Refining a minibinder against a TIGR03086 family protein

The starting design is a 64-residue, three-helix minibinder, and its target is a TIGR03086 family protein from Acidimicrobiia, possibly a single domain of it.

Target sequence: MAEAERSPADDAIAAMALFGEVLSQVDDSHLELETPCPGWDVETLISHVVLGDASVPLLFAGTPLDGKEPVDRSILGKNPMATWRGTALAAIEAFRAPGAMDQEVPHPSGDRPGSVVAKFRLVDVLAHTWDLATAASIPFEIPDDLADAALDFLFPMVDQLRESEYFGDAVEPAEGASAGERFLALVGRQV

Starting design: SLIEKLKKLLRKKQKKFGDEELARILAILKVIVRYRGEFTDEEFEEAVKQILKIFEKFRKRRRR

Predicted complex (target, then binder):
Amino acid sequence: MAEAERSPADDAIAAMALFGEVLSQVDDSHLELETPCPGWDVETLISHVVLGDASVPLLFAGTPLDGKEPVDRSILGKNPMATWRGTALAAIEAFRAPGAMDQEVPHPSGDRPGSVVAKFRLVDVLAHTWDLATAASIPFEIPDDLADAALDFLFPMVDQLRESEYFGDAVEPAEGASAGERFLALVGRQV
Amino acid sequence: SLIEKLKKLLRKKQKKFGDEELARILAILKVIVRYRGEFTDEEFEEAVKQILKIFEKFRKRRRR
């Protein structure tokens, strides 16, 4: 029964680990490839994920952030993996701090408990792990348990997602679609 | 010690950051130091450099 009680922090950290696994297979030849995110090459996508991870410890420290800064490819430096690892570890430590899931933080969407920050990280990182793998032609399938957790979080917000175009327009999943395929369809990815 | 070197680096940058910002940055960098074994020397130097650049970017965003 321990696995049935995964916290939002555990889910976010698992998604970050998957991103790291895919990123470890990316080299300089991939950086200018197009991703499923319109207008984003691989380097831009990685920069977005890194900035999202870096925002986590700042939010838990009480720093209000606007969440709409344009993606800045220059922040990756000469070694995207090293930069990602540093910010990912900082985010992981913030999520694991005692009481983090109940701590109120100044998230761009309003004051939120840390559990909501973790759920936003799960969704963003999980979707962009698939985007990265797709762009770089690296085999990757979204684990069902993480997809289910993401769907549970997103489903009550589905009308808001369509209005905001946050992930693009949702698409219809195929009959018999896996949880991962349903998640990707909900966030506007064609599988 | 590596932490003492980081404190010296941060003291040199004190004019760019307020005292609370420096404390937050140091706390985050101490996490990276705890995981020093996950990095080569070159990777560690690059990670610290880019993390400081990222925090400066976030500082400018707050002021807008």

The binder's second and third helices lie against the target's helices and adjoining loops. Helix 2 runs from target Ala61 and Pro57 to Leu89 and Glu93. Helix 3 passes from target Ala82 and Lys78 to Leu51 and Leu58, and the tail reaches Thr63 and Asp66.

All structures and binding outcomes here are computed, and none has been measured. Each trial modifies the reference, meaning the best design so far, and is compared with it.

1. E46Q/R61K probably makes a much worse binder, with no reliable pose. In the reference, binder Glu46 hydrogen-bonds to the backbone of target Lys78, and binder Arg61 forms a salt bridge with target Asp66. Both substitutions look conservative, but removing one charge and reshaping another may disturb these polar contacts. Their effects cannot be separated.

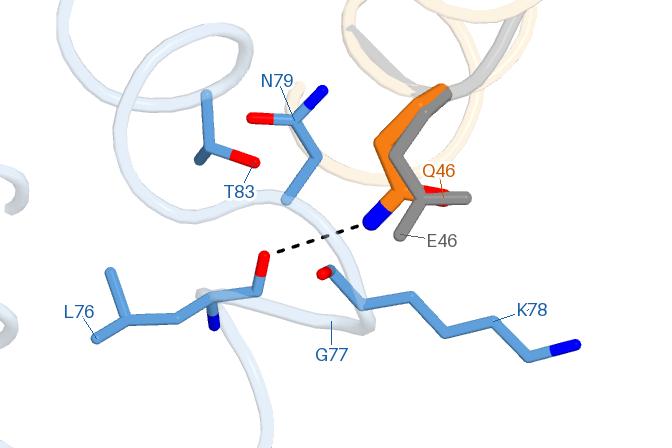
E46Q near target Gly77, Lys78 and Asn79, with the old side chain gray, the new one orange and target residues blue. Throughout, dashed lines are the polar contacts of just the one model drawn; the text counts only contacts that most of the models share.

2. In the R62I variant, predicted binding is stronger than in the reference. Arg62, in the binder's tail, rests against target Thr63, while isoleucine touches both Thr63 and Pro64. A compact nonpolar side chain plausibly suits the proline ring better than a flexible, charged one. R62I is carried forward.

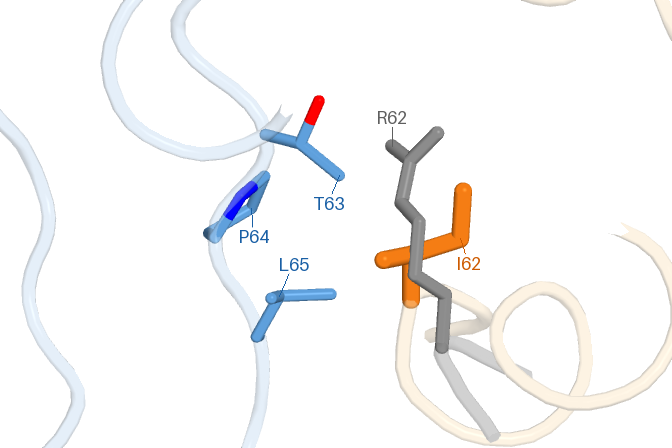
R62I beside target Thr63, Pro64 and Leu65.

3. I32K/K57D gives a far worse predicted binder that cannot be placed with confidence. Binder Ile32 sits over target Gly86, where lysine would bring a charge into close packing. Binder Lys57 forms a salt bridge with target Asp72, which aspartate would probably repel. Either could be responsible.

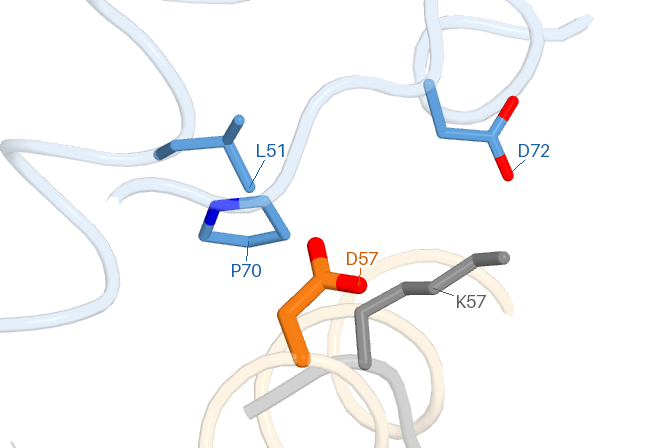
K57D, overlaid on the earlier pose, near target Leu51, Pro70 and Asp72.

4. With Y35I/F58Y, predicted binding declines sharply, and no dependable pose emerges. Binder Tyr35 lies against target Leu89 and hydrogen-bonds to Glu93, a bond isoleucine cannot make. Binder Phe58 occupies a mostly nonpolar patch of target Leu51, Ala54, Ser55, Leu58 and Leu65, where an added hydroxyl may lack room or a partner.

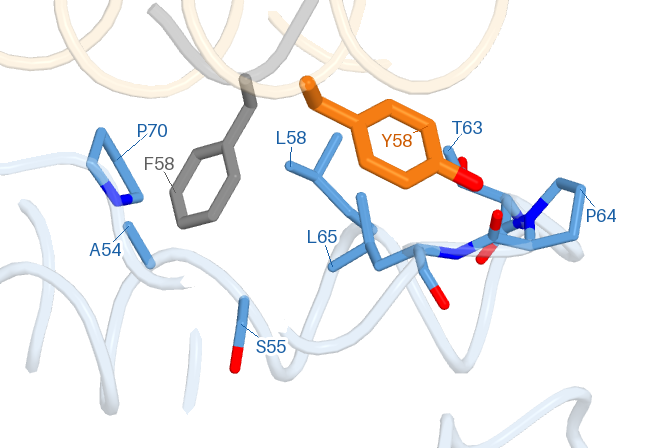
F58Y, overlaid on the earlier pose, near target Ala54, Ser55, Leu58 and Leu65.

5. Binding after F58V is predicted to be much worse than that of the reference. Valine keeps contact with target Ser55, Leu58 and Leu65 but misses Leu51 and Ala54. Packing shifts elsewhere too: binder Phe55 picks up target Ala54, while binder Ile54 loses target Leu51 and binder Phe39 loses Leu89. Valine seems too short for this patch, and its branching near the backbone also suits a helix poorly.

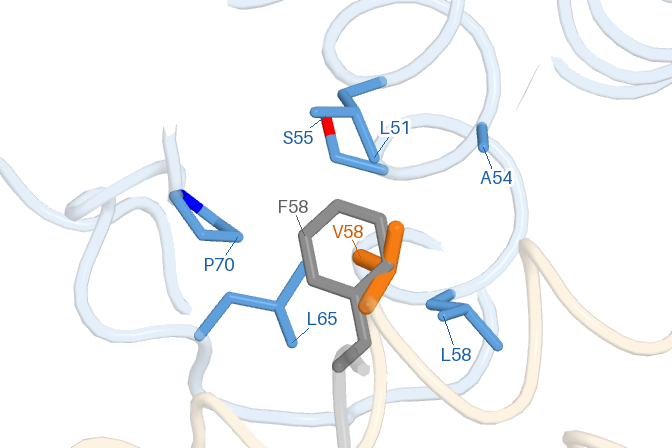
F58V among target Leu51, Ala54, Ser55, Leu58 and Leu65.

6. F58D probably weakens binding severely, leaving the pose uncertain. It replaces the binder's ring with a short, charged side chain facing three target leucines. The likely cost is both lost packing and a carboxylate drawn away from water with no positive partner.

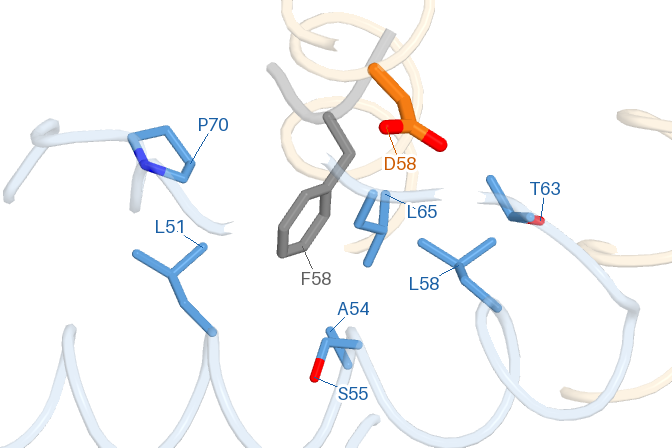
F58D, overlaid on the earlier pose, near target Leu51, Ala54, Leu58 and Leu65.

7. The V31S/R61L variant is expected to bind more weakly than the reference. Binder Val31 touches target Leu89 and Glu93, whereas serine reaches only Glu93. In the tail, Leu61 keeps the backbone hydrogen bond to target Asp66 and gains Pro70, but gives up arginine's packing and hydrogen bond with Lys68. Either loss could explain the decline.

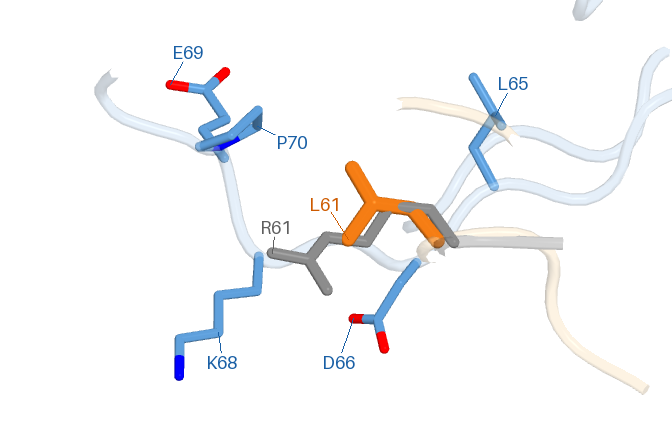
R61L beside target Asp66, Lys68 and Pro70.

8. R34H/Q50W yields a much poorer predicted binder, without a credible pose. Binder Arg34 forms a salt bridge with target Glu93, which the shorter, mostly neutral histidine is unlikely to preserve. Binder Gln50 fits against target Ile75, Leu76, Gly77 and Thr83, where tryptophan may be too bulky.

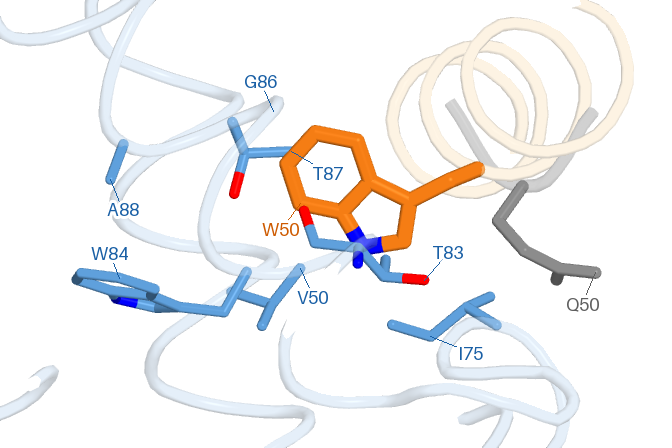
Q50W, overlaid on the earlier pose, near target Ile75, Thr83 and Thr87.

9. With R34K/F58L, predicted binding improves. Binder Lys34 preserves the salt bridge to target Glu93. Binder Leu58 gives up target Ser55 and Leu65 but holds Leu58, along with the Leu51 and Ala54 that valine missed. This suggests that nonpolar reach matters more here than an aromatic ring, although neither substitution can be credited alone. Both join R62I in the reference.

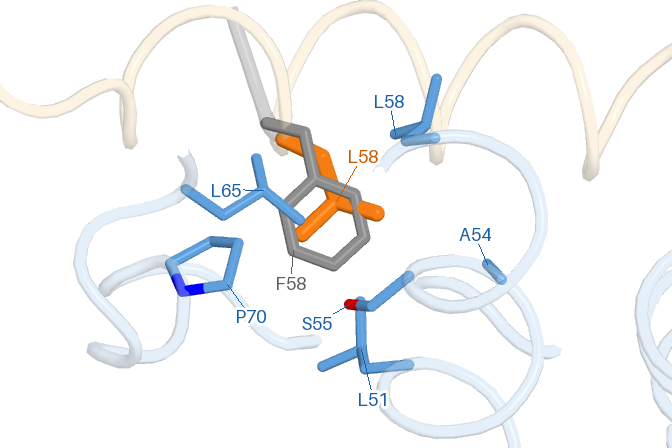
F58L among target Leu51, Ala54 and Leu58.

10. Binding after K53M/K57L is predicted to be about level with the reference. At binder position 53, methionine trades a hydrogen bond to the backbone of target Ser74 for packing on Ile75. Binder Leu57 keeps target Pro70 but loses Ile75 and the Asp72 salt bridge, while binder Gln50 gains a hydrogen bond to Ile75's backbone. The salt bridge therefore appears dispensable in this setting. The reference stays.

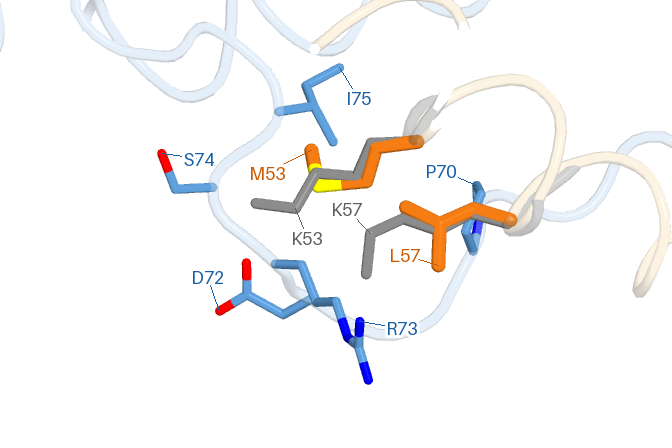
K53M and K57L near target Pro70, Asp72, Ser74 and Ile75.

11. I28L/E38P is probably far worse for binding, and its placement is unresolved. Binder Ile28 rests on target Pro57, and leucine's different branching could alter that fit. Binder Glu38 only grazes target Arg85, but proline lacks the backbone NH used in helical hydrogen bonding and may distort the end of helix 2.

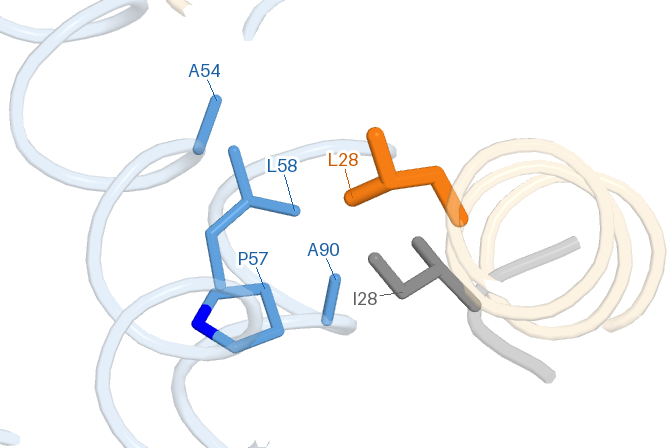
I28L near target Ala54, Pro57, Leu58 and Ala90.

12. In the A47H/Q50R variant, modelled binding is much weaker than in the reference. Binder His47 touches target Ala82, as alanine does. Binder Arg50 hydrogen-bonds to the backbone of target Ser74 and keeps Gly77, but loses glutamine's packing on Leu76 and Thr83. Binder Phe39 and Glu43 also lose their packing on the target, suggesting that the larger side chains wedge this end apart.

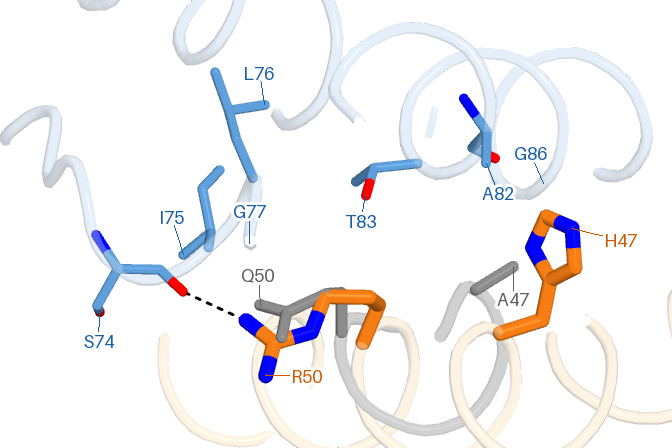
A47H and Q50R near target Ser74, Leu76, Gly77, Ala82 and Thr83.

13. K57V/R61H gives a better predicted binder. Binder Val57 gives up target Pro70, Ile75 and the salt bridge, packing instead on Leu51 and Asp72. Binder His61 keeps the backbone bond to target Asp66, replaces arginine's salt bridge there with a hydrogen bond, and adds contacts with Glu69 and Pro70. It also removes a positive charge close to target Lys68. Better packing and less repulsion may both contribute, and the pair is carried forward.

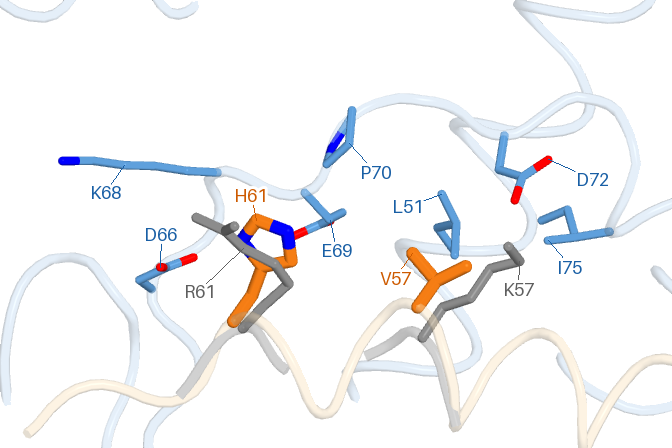
K57V and R61H near target Leu51, Asp66, Lys68, Glu69, Pro70 and Asp72.

14. R63F leaves predicted binding essentially unchanged. Phenylalanine keeps the binder tail's backbone hydrogen bond and packing with target Pro64, but loses arginine's contact with Asp66 and its hydrogen bonds to the backbones of Leu65 and His107. Those bonds may be worth little if water can readily replace them. Arg63 is retained.

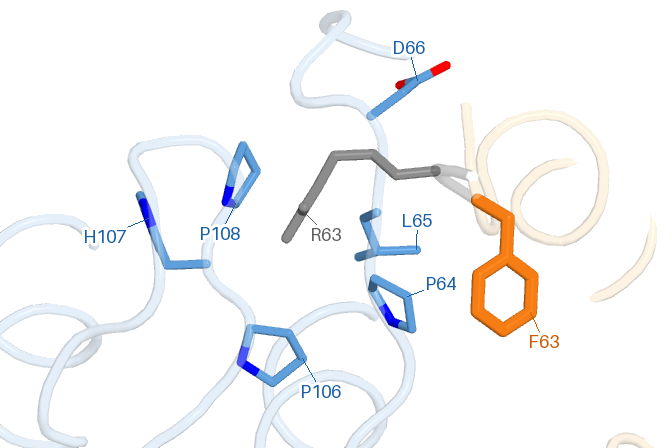
R63F near target Pro64, Leu65, Asp66 and His107.

15. Binding after Q14K/F44L is predicted to be worse than that of the reference. Neither binder position, one in helix 1 and one in helix 3, touches the target consistently before or after. The contacts do not explain the decline, though a change in the binder's own packing is possible.

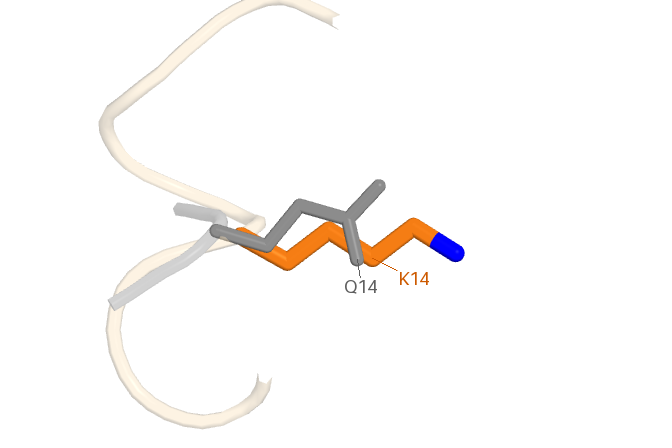
Q14K, with no target residue close enough to draw.

16. L10K/V48L probably makes a worse binder. These positions in helices 1 and 3 also lack steady target contacts, and the only contact change is a gain, between binder Ile28 and target Leu58. That leaves the result unexplained, although replacing leucine with a charged residue could unsettle the helical bundle.

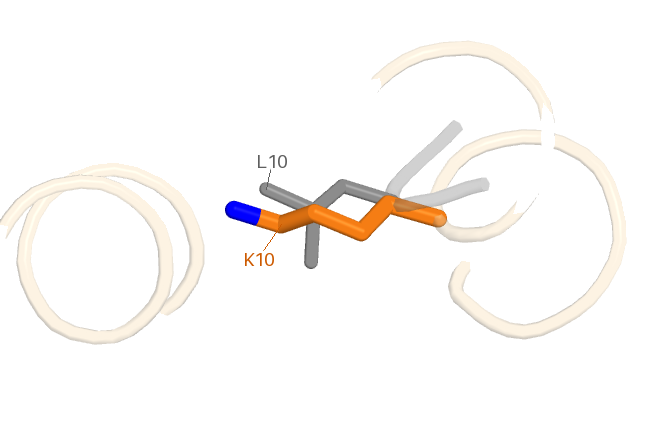
L10K, with no target residue close enough to draw.

17. The F39L/K53N variant is expected to bind far more weakly than the reference. Phe39, in the loop between binder helices 2 and 3, lies against target Arg85 and Leu89, whereas leucine merely brushes Arg85. Binder Tyr35 also loses its packing on target Glu93. Binder position 53 gives up only a marginal contact with target Ser74, so the missing ring is the likelier cause, though it is not tested alone.

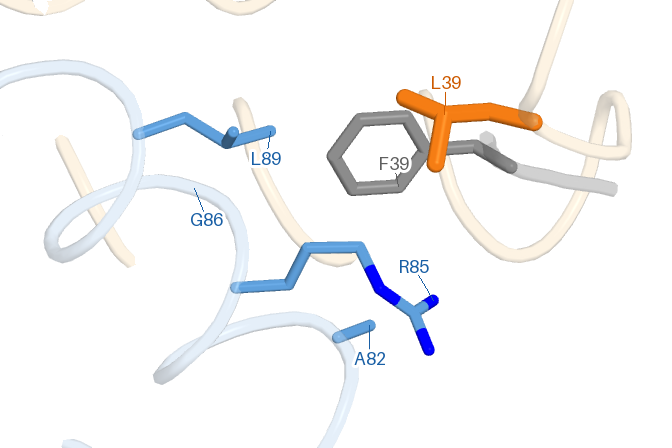
F39L near target Arg85 and Leu89.

18. L2M/E38L makes no clear difference to predicted binding. Position 2 in the binder's first helix has no steady target contact as either residue. Binder Leu38 packs on target Leu89, where glutamate only skims Arg85, but this peripheral contact seems to add little. The reference is unchanged.

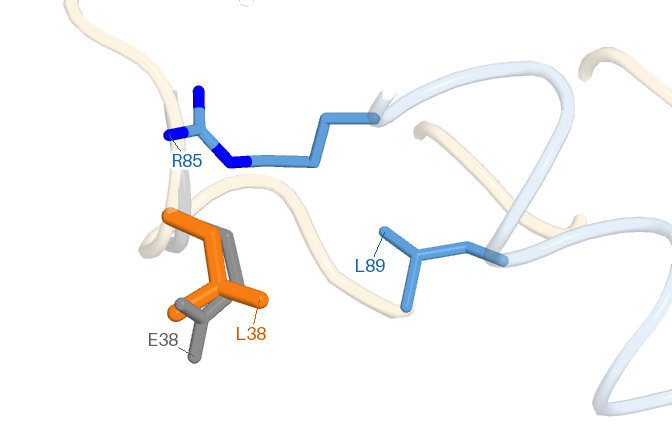
E38L beside target Arg85 and Leu89.

The best design overall comes from trial 13 and carries R34K/K57V/F58L/R61H/R62I. It is predicted to bind far better than the starting design, and its interface is modelled with confidence.

Final design: SLIEKLKKLLRKKQKKFGDEELARILAILKVIVKYRGEFTDEEFEEAVKQILKIFEVLRKHIRR

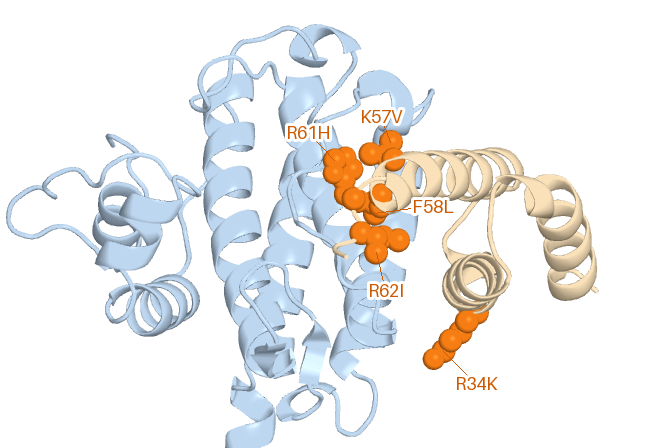
The final complex, with the target pale blue, the binder pale orange and side chains that differ from the start as orange spheres.

Against this target, the predictions favor a nonpolar side chain with enough reach at binder position 58, facing target Leu51, Ala54 and Leu58. Leucine and phenylalanine serve, while valine and aspartate fare very poorly. Isoleucine is favored at binder position 62, beside target Pro64. The other preferences rest on paired substitutions and are less certain: valine at 57 against target Leu51, and histidine at 61 to hydrogen-bond with target Asp66 without placing a full positive charge beside Lys68.

At the other end of the interface, the predictions favor a positive residue at binder position 34 and tyrosine at 35, both engaging target Glu93, with the Phe39 ring against target Arg85 and Leu89. The best design also keeps nonpolar Ile28, Val31 and Ile32 along helix 2, and Glu46 and Gln50 against the target loop around Gly77.

The predictions argue against larger side chains at binder positions 47 and 50, a charge at 32, an acid facing target Asp72, and proline in helix 2. They also call for care away from the interface, where substitutions can weaken modelled binding without touching the target.